Substitutions in a minibinder against an RNA polymerase sigma factor

The target was an RNA polymerase sigma factor.

Target sequence: MAPVHGNVNPKQRQYEAMVRALSADLYRFAFWLSRSETVAQDLVQETFLRAWKNLDALRDAEAAKPWLFTILRREHARLYERKHFDTVEIDDSVPEDAAFASPERSGDAAQVRDAMLKLPDKYREPLAMQVLGGMSCDEIAAATDQQPGAIMTQLFRARQRLKRLLGGKAALEGGRP

Starting binder: SHSVLKRIKNLARRDPRFKKRLDAFLAENGIKLDEDDDDDENMSPEDLDLLLLFLIWFINIYQ

Modelled complex:
């Protein structure tokens, strides 16, 4: 139920606290999945709308983050499904928003984020769930309907790819002078 | 273009919040950083993985 003006019930108070606490984390996760600021904003909005409708399913405050991350990942998967159904040529990636930049973050932090965004989707998604969502391998497996062994392999390959992108050896910018 | 270790050390010099969290993480996991050695290959793969995950976490969440 949407808020009644002048009187906030316990369910609405819980929801508003969750939004304040977790919206930035959800946006970060949505951006990792979609590589687009506008798609990420839409995903976060849709995630919170679904969370409101299903708030009774949340057992306690400590479970909120993995619960929301699972909802958001499912909404993102539905976006891929709609694109696939609506087009003849299939694109498994979503649009990348070129406007994403912070000048004060152009150093090592920006390079780490860029390396993360260059990972293939099948490695980036479980890594984002692990690192940003704090999810165990079993939780990621359940959320993605995969076997834990497959998730363990994906996470290992994600880390190995990242170590190369960040230059365990003398890495060149984009591989070009 | 820098190794994972060099990037961690660079951030620790520039950002006191990163340094504080890094020191706690190192102590919690029993990891020692050699201040004079930035070569990722001289660190155990397990410790390097933990440091990589910490770096990603700090950059994308703690800030």
């Amino acid at each position: 139920m949407a808020p009644v003006h002048g009187n906030v019930n316990p369910k609405q108070r819980q929801y508003e606290a969750m939004v304040r606490a977790l919206s930035a984390d959800l946006y970060r996760f949505a951006f990792w999945l979609s590589r687009s600021e506008t798609v990420a904003q839409d995903l976060v909005q849709e995630t919170f709308l679904r969370a409101w409708k299903n708030l009774d399913a949340l057992r306690d405050a400590e479970a909120a983050k993995p619960w929301l991350f699972t909802i958001l990942r499912r909404e993102h998967a539905r976006l891929y499904e709609r694109k696939h159904f609506d087009t003849v040529e299939i694109d498994d990636s979503v649009p990348e928003d070129a406007a994403f930049a912070s000048p004060e973050r152009s150093g090592d932090a920006a390079q780490v984020r860029d390396a993360m965004l260059k990972l293939p989707d099948k490695y980036r998604e479980p890594l984002a769930m692990q690192v940003l969502g704090g999810m165990s391998c079993d939780e990621i497996a359940a959320a993605t309907d995969q076997q834990p062994g497959a998730i363990m392999t994906q996470l290992f390959r994600a880390r190995q790819r990242l170590k190369r992108l960040l230059g365990g050896k003398a890495a060149l910018e984009g591989g070009r002078p | 273009s820098h190794s994972v270790l060099k990037r961690i050390k660079n951030l620790a010099r520039r950002d006191p919040r990163f340094k504080k969290r890094l020191d706690a993480f190192l102590a919690e996991n029993g990891i020692k950083l050699d201040e004079d050695d930035d070569d990722d290959e001289n660190m155990s793969p397990e410790d390097l993985d933990l440091l990589l995950l910490f770096l990603i976490w700090f950059i994308n969440i703690y800030q």

All structures and effects on binding were computed rather than measured, each outcome reflecting how a structure prediction model scored the interface.

1. The starting binder, the first parent, received R7->H and I59->V. In helix 1, R7 had formed a salt bridge with target D108 and hydrogen bonds to Q111 and the L166 backbone; in helix 3, I59 had rested against target A109, V112 and R113. The variant scored above the parent and replaced it. H7 hydrogen-bonded to D108 and still reached Q111 and L166, while V59 kept A109, V112 and a backbone hydrogen bond to R113. Smaller side chains apparently sufficed, though neither substitution could be credited alone.

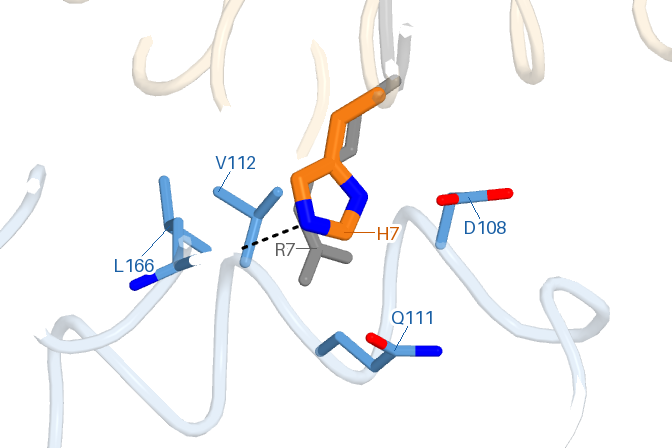
R7->H near target D108, Q111 and L166, with the old side chain gray, the new one orange and target residues blue. Each close-up shows one of several predicted models, with close polar atoms joined by dashes; the description keeps to bonds found in a majority of the models.

2. K6->A, L11->Y and L52->D were combined. K6 had no lasting partner, L11 lay against target D108, and L52 against target R159, L162 and K163. The variant ranked far worse and could not be reliably placed on the target. Putting a carboxylate into the hydrophobic contact at 52 was a plausible cause, despite the basic residues nearby, but the other substitutions may have contributed.

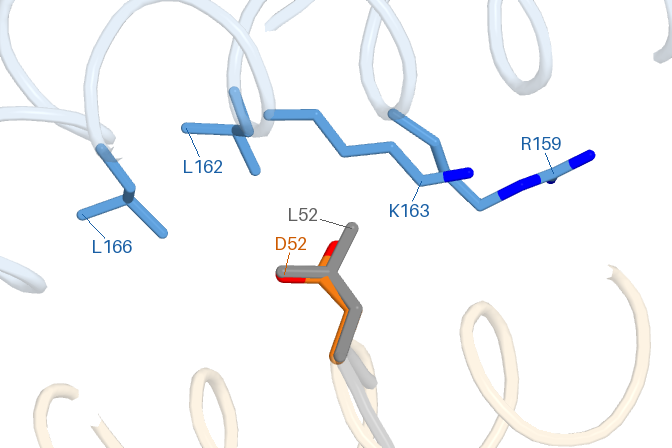
L52->D, overlaid on the parent's pose, with target R159, L162, K163 and L166.

3. I56->L, V59->A and I61->L all fell in helix 3. I56 had contacted target W32, M116, V131 and L162; V59, target A109, V112 and R113; and I61, target R28 and L132. This combination scored far below the parent. L56 exchanged W32 for target V112 and L127, A59 kept the same partners, and L61 only grazed R28. Since all three stayed hydrophobic, shape and volume probably mattered.

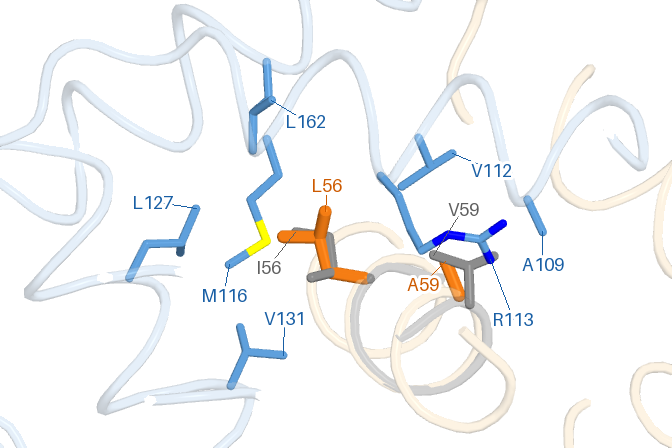
I56->L and V59->A among target A109, V112, M116, L127, V131 and L162.

4. L33->F altered a loop residue with no stable target contact, and N60->L an amide lying against target M116. The variant ranked better and became the parent. F33 also lacked a partner, whereas L60 nestled among target W32, M116 and L132. Matching a nonpolar side chain to this nonpolar patch was the likelier benefit, although it was not tested separately.

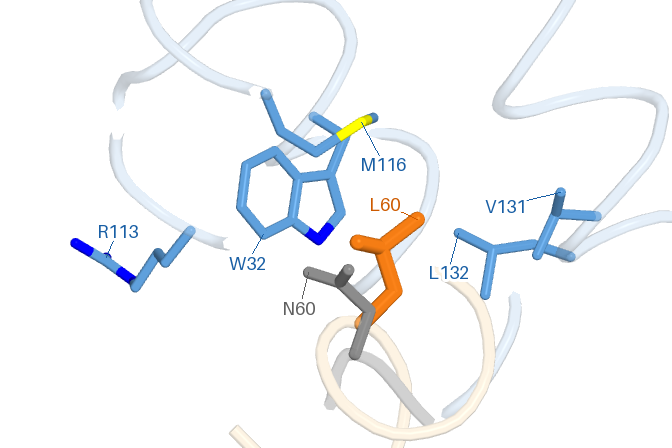
N60->L beside target W32, M116 and L132.

5. V59->D and I61->Q replaced two nonpolar residues. V59 had touched target A109, V112 and R113, and I61 target R28 and L132. The result fell far below the parent, with no dependable binding arrangement. The cost of stripping water from an aspartate beside A109 and V112 may have outweighed any attraction to R113, though the glutamine's share was unknown.

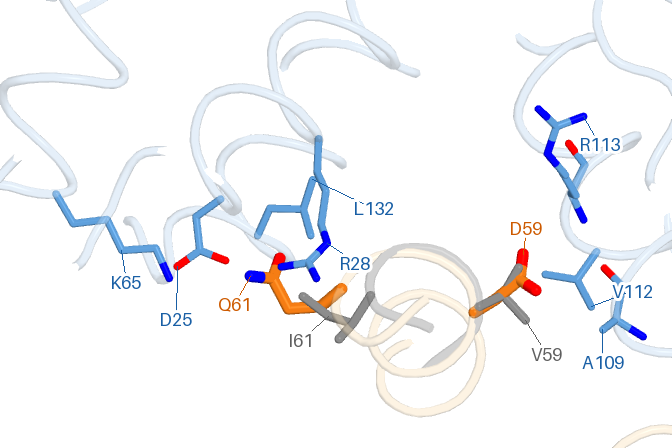
V59->D and I61->Q, overlaid on the parent's pose, with target R28, A109, V112, R113 and L132.

6. H2->M accompanied L52->D and I56->V. H2 had no regular contact, L52 leaned on target R159 and K163, and I56 on target M116, V131 and L162. The variant ranked far worse, and its position on the target was uncertain. This repeat strengthened the suspicion against aspartate at 52, although shortening residue 56 could also have loosened the hydrophobic fit.

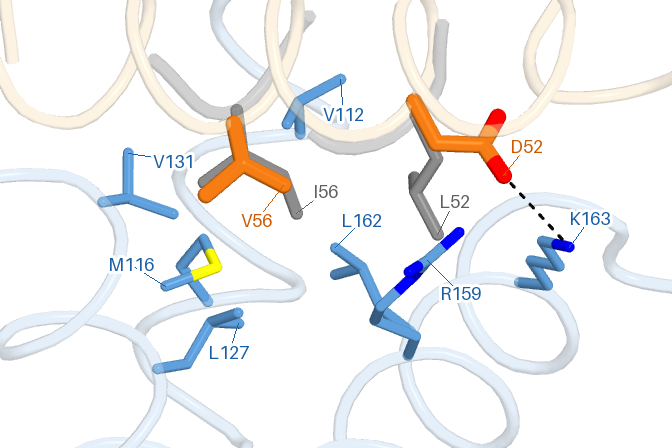
I56->V and L52->D with target M116, V131, R159, L162 and K163.

7. L48->D changed a residue that just brushed target K163, and W57->Y one that rested on target V131. The variant scored about level with the parent, which was retained. D48 formed a salt bridge with K163 and Y57 kept V131, while binder L53 lost contact with target R159. A peripheral ion pair competes with water, which may explain why it brought no net gain.

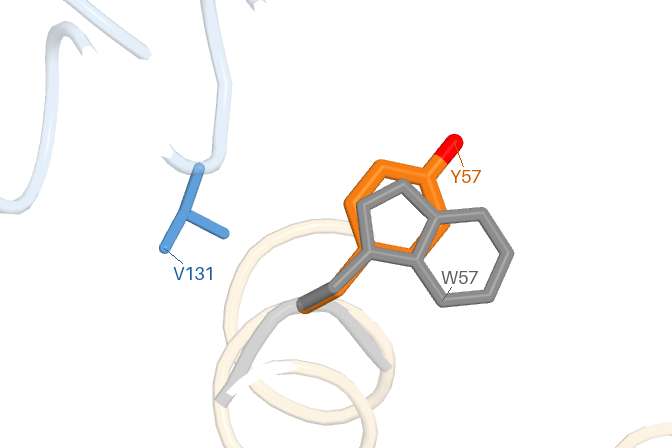
W57->Y next to target V131.

8. L11->G and L53->Q removed leucines that had lain against target D108 and R159, respectively. This pair ranked worse than the parent. G11 held no contact, Q53 scarcely reached R159, and binder D49 lost its salt bridge to that arginine. Both the lost contacts and glycine's tendency to destabilize helices were possible reasons.

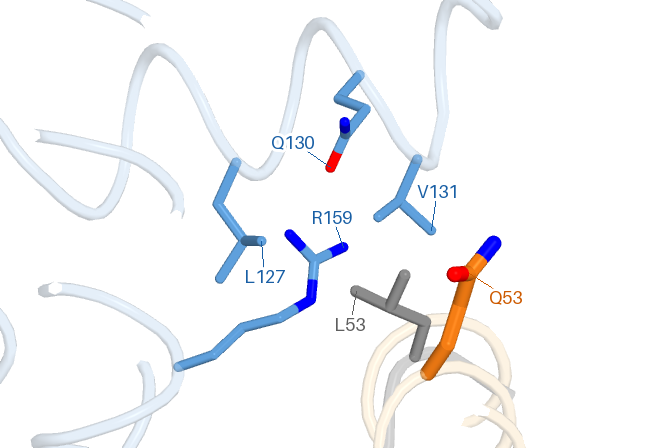
L53->Q near target L127, Q130, V131 and R159.

9. H2->N was paired with L52->Y. H2 had no persistent partner, whereas L52 adjoined target R159 and K163. The variant scored far below the parent. N2 stayed unengaged and Y52 met target R159 and L162, but binder D49 lost its salt bridges to both R159 and K163. The bulky ring probably disturbed this neighbouring charge pairing.

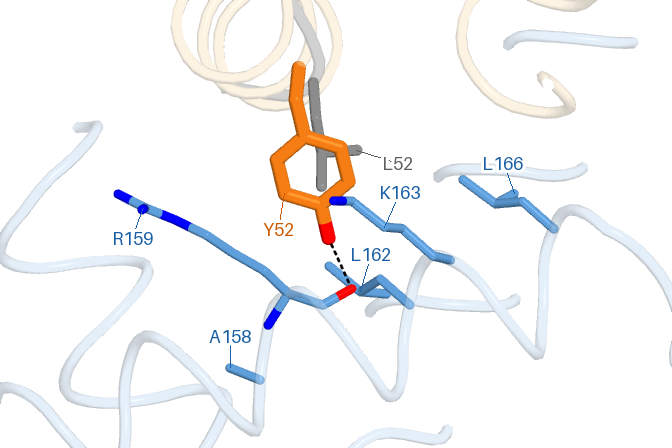
L52->Y among target R159, L162, K163 and L166.

10. H7->K and D49->E acted on two polar contacts. H7 had hydrogen-bonded to target D108 and the L166 backbone, and D49 had paired with target R159 and K163. The ranking was essentially unchanged, and the parent stayed. K7 formed a salt bridge with D108 and a hydrogen bond with target Q111, while E49 preserved both ion pairs, suggesting an exchange of comparable interactions.

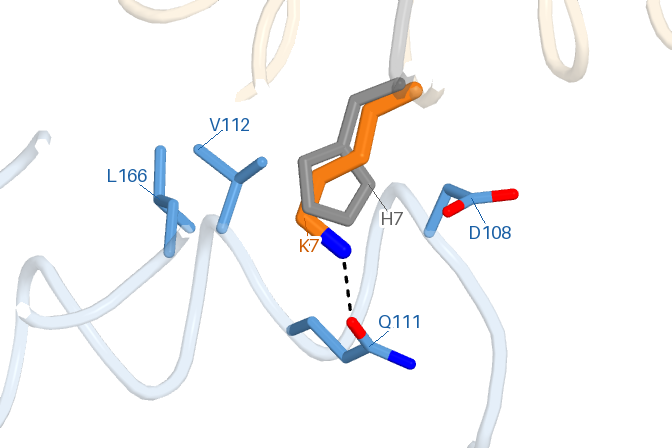
H7->K with target D108, Q111, V112 and L166.

11. H2->F, H7->L and I61->R came together. H2 was unengaged, H7 touched target D108, Q111 and L166, and I61 touched target R28 and L132. The variant scored on a par with the parent and was not kept. F2 found no steady partner, and L7 met D108 and L166 without hydrogen bonds. R61 paired with target D25 but approached the like-charged R28, and binder R14 gained a salt bridge to D108. Gains and losses may have cancelled.

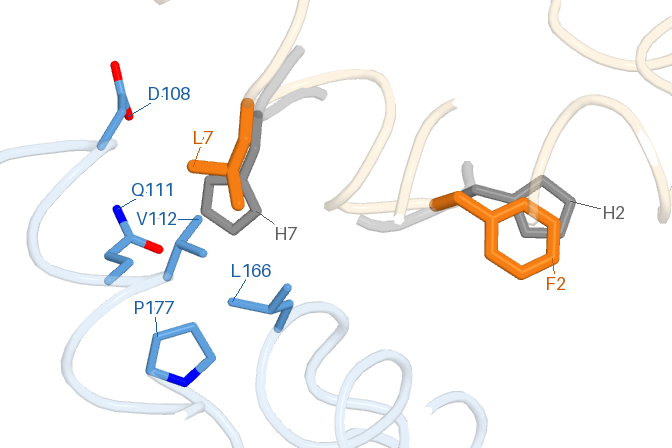
H7->L and H2->F with target D108, Q111, L166 and P177.

12. L48->E, I61->N and Q63->L were introduced. L48 and the terminal Q63 had only skimmed target K163 and R113, respectively, while I61 had sat against target R28 and L132. The variant ranked better, and all three substitutions passed into the new parent. E48 and N61 made only glancing contacts, but L63 settled against target A109. That added nonpolar contact was a reasonable explanation, though no variant isolated it.

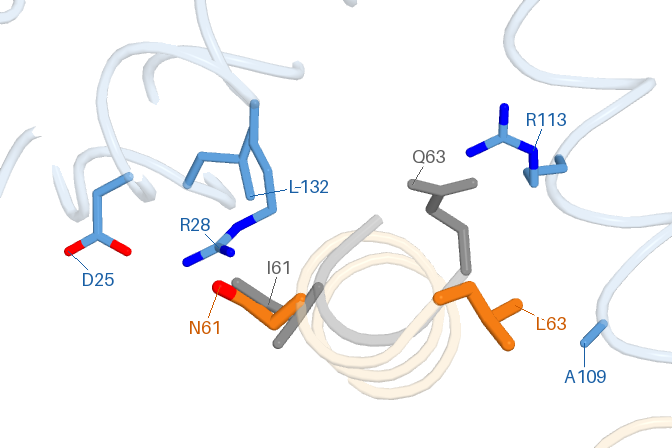
Q63->L and I61->N near target R28, A109, R113 and L132.

13. D15->N, in a loop, and K20->R, in helix 2, changed residues without sustained target contacts. The variant scored much like the parent and was set aside. Neither new residue engaged the target, consistent with positions outside the interface.

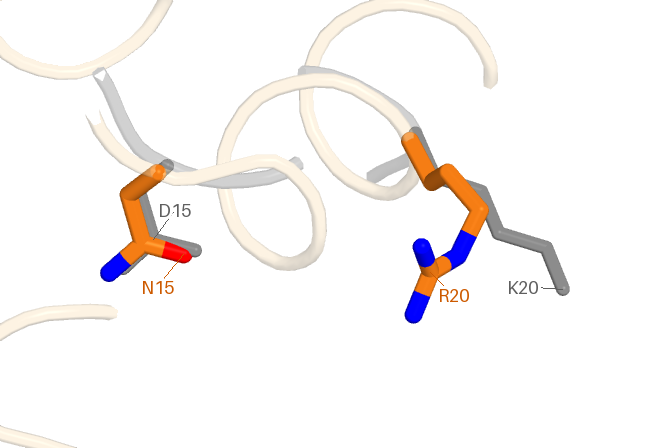
D15->N and K20->R, with no target residue near enough to draw.

14. H7->F, L60->F and N61->H each installed an aromatic ring. H7 had hydrogen-bonded to target D108, L60 had contacted target W32, M116 and L132, and N61 had lightly touched target R28 and L132. The variant scored below the parent. F7 added target V112 but lost the hydrogen bond, F60 spread onto target L127, A128 and V131, and H61 engaged R28 and L132 more closely. Binder D49, however, lost its pairing with target R159. The added bulk may have shifted the binder at the expense of polar contacts.

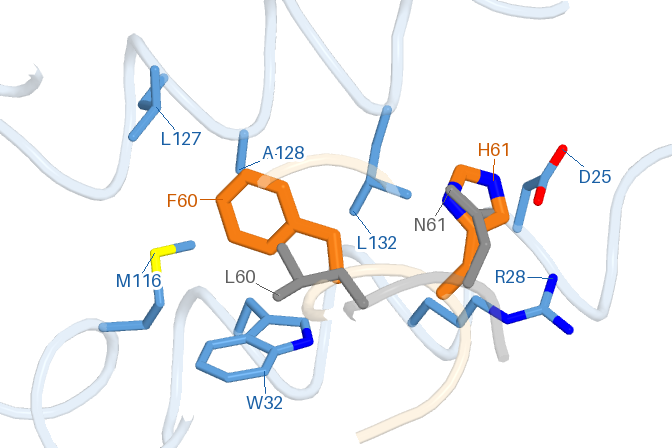
L60->F and N61->H among target R28, W32, M116, L127, A128 and L132.

15. S3->P and K6->R lay early in helix 1, where S3 had hydrogen-bonded to the backbone of target G167 and K6 had no fixed partner. The variant ranked about the same, leaving the parent in place. P3 lay against target L166 and G167, and R6 remained free. Proline is often tolerated at the start of a helix, and its contacts perhaps offset the lost hydrogen bond.

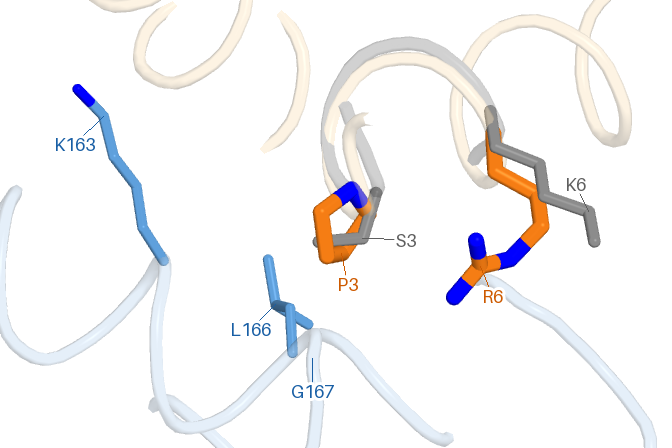
S3->P and K6->R near target K163, L166 and G167.

16. S3->R and D49->E replaced the serine bonded to target G167 and the aspartate paired with target R159 and K163. The variant ranked worse than the parent. R3 touched G167 without the hydrogen bond, and E49 kept both salt bridges but lay less snugly against R159. Because glutamate had been tolerated in variant 10, arginine at 3 was the likelier liability, though the contacts did not settle this.

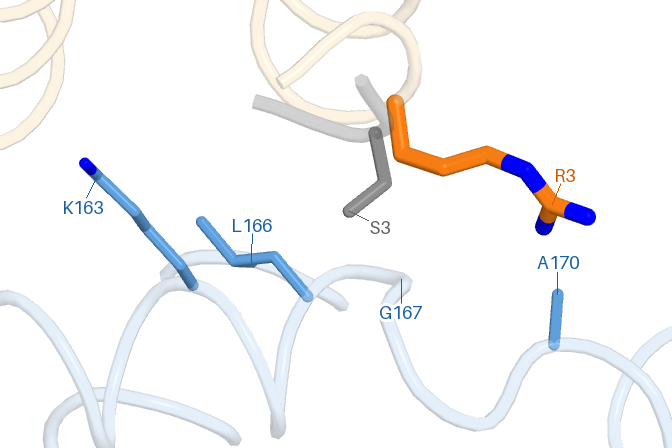
S3->R beside target K163, L166, G167 and A170.

The best design was variant 12, which carried R7->H, L33->F, L48->E, I59->V, N60->L, I61->N and Q63->L. It ranked far better than the starting binder, and its interface was predicted with confidence.

Final binder: SHSVLKHIKNLARRDPRFKKRLDAFLAENGIKFDEDDDDDENMSPEDEDLLLLFLIWFVLNYL

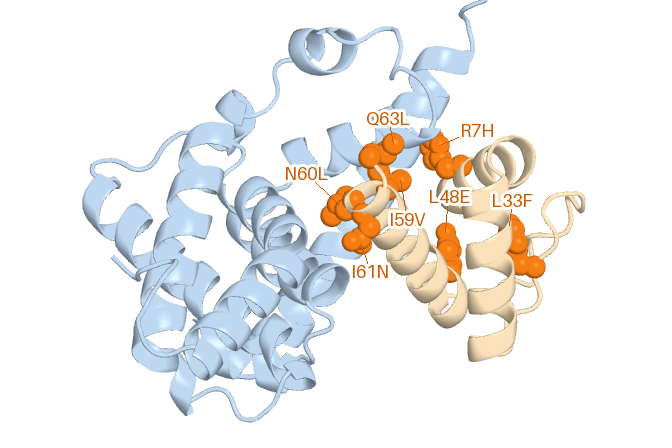
The final complex, with the target pale blue, the binder pale orange and side chains that differ from the start as orange spheres.

The predictions favored an interface carried by medium-sized aliphatic side chains on binder helix 3: L52 against target R159 and K163, I56 against M116, V131 and L162, V59 against A109 and V112, and L60 against W32, M116 and L132. Binder L53 and L63 extended this surface. They also favored an acidic residue at binder position 49, paired with target R159 and K163; the variants that lost its R159 salt bridge in a modelled complex all scored below their parents. In helix 1, the best design met target D108 with H7, N10 and L11, although position 7, like 48 and 61, accepted varied chemistry. Subject to the caution that substitutions were always tested in groups, the predictions argued against aspartate at binder positions 52 or 59, aromatic rings at 52 or 60, reshaping I56, and giving up the leucines at 11 and 53 together.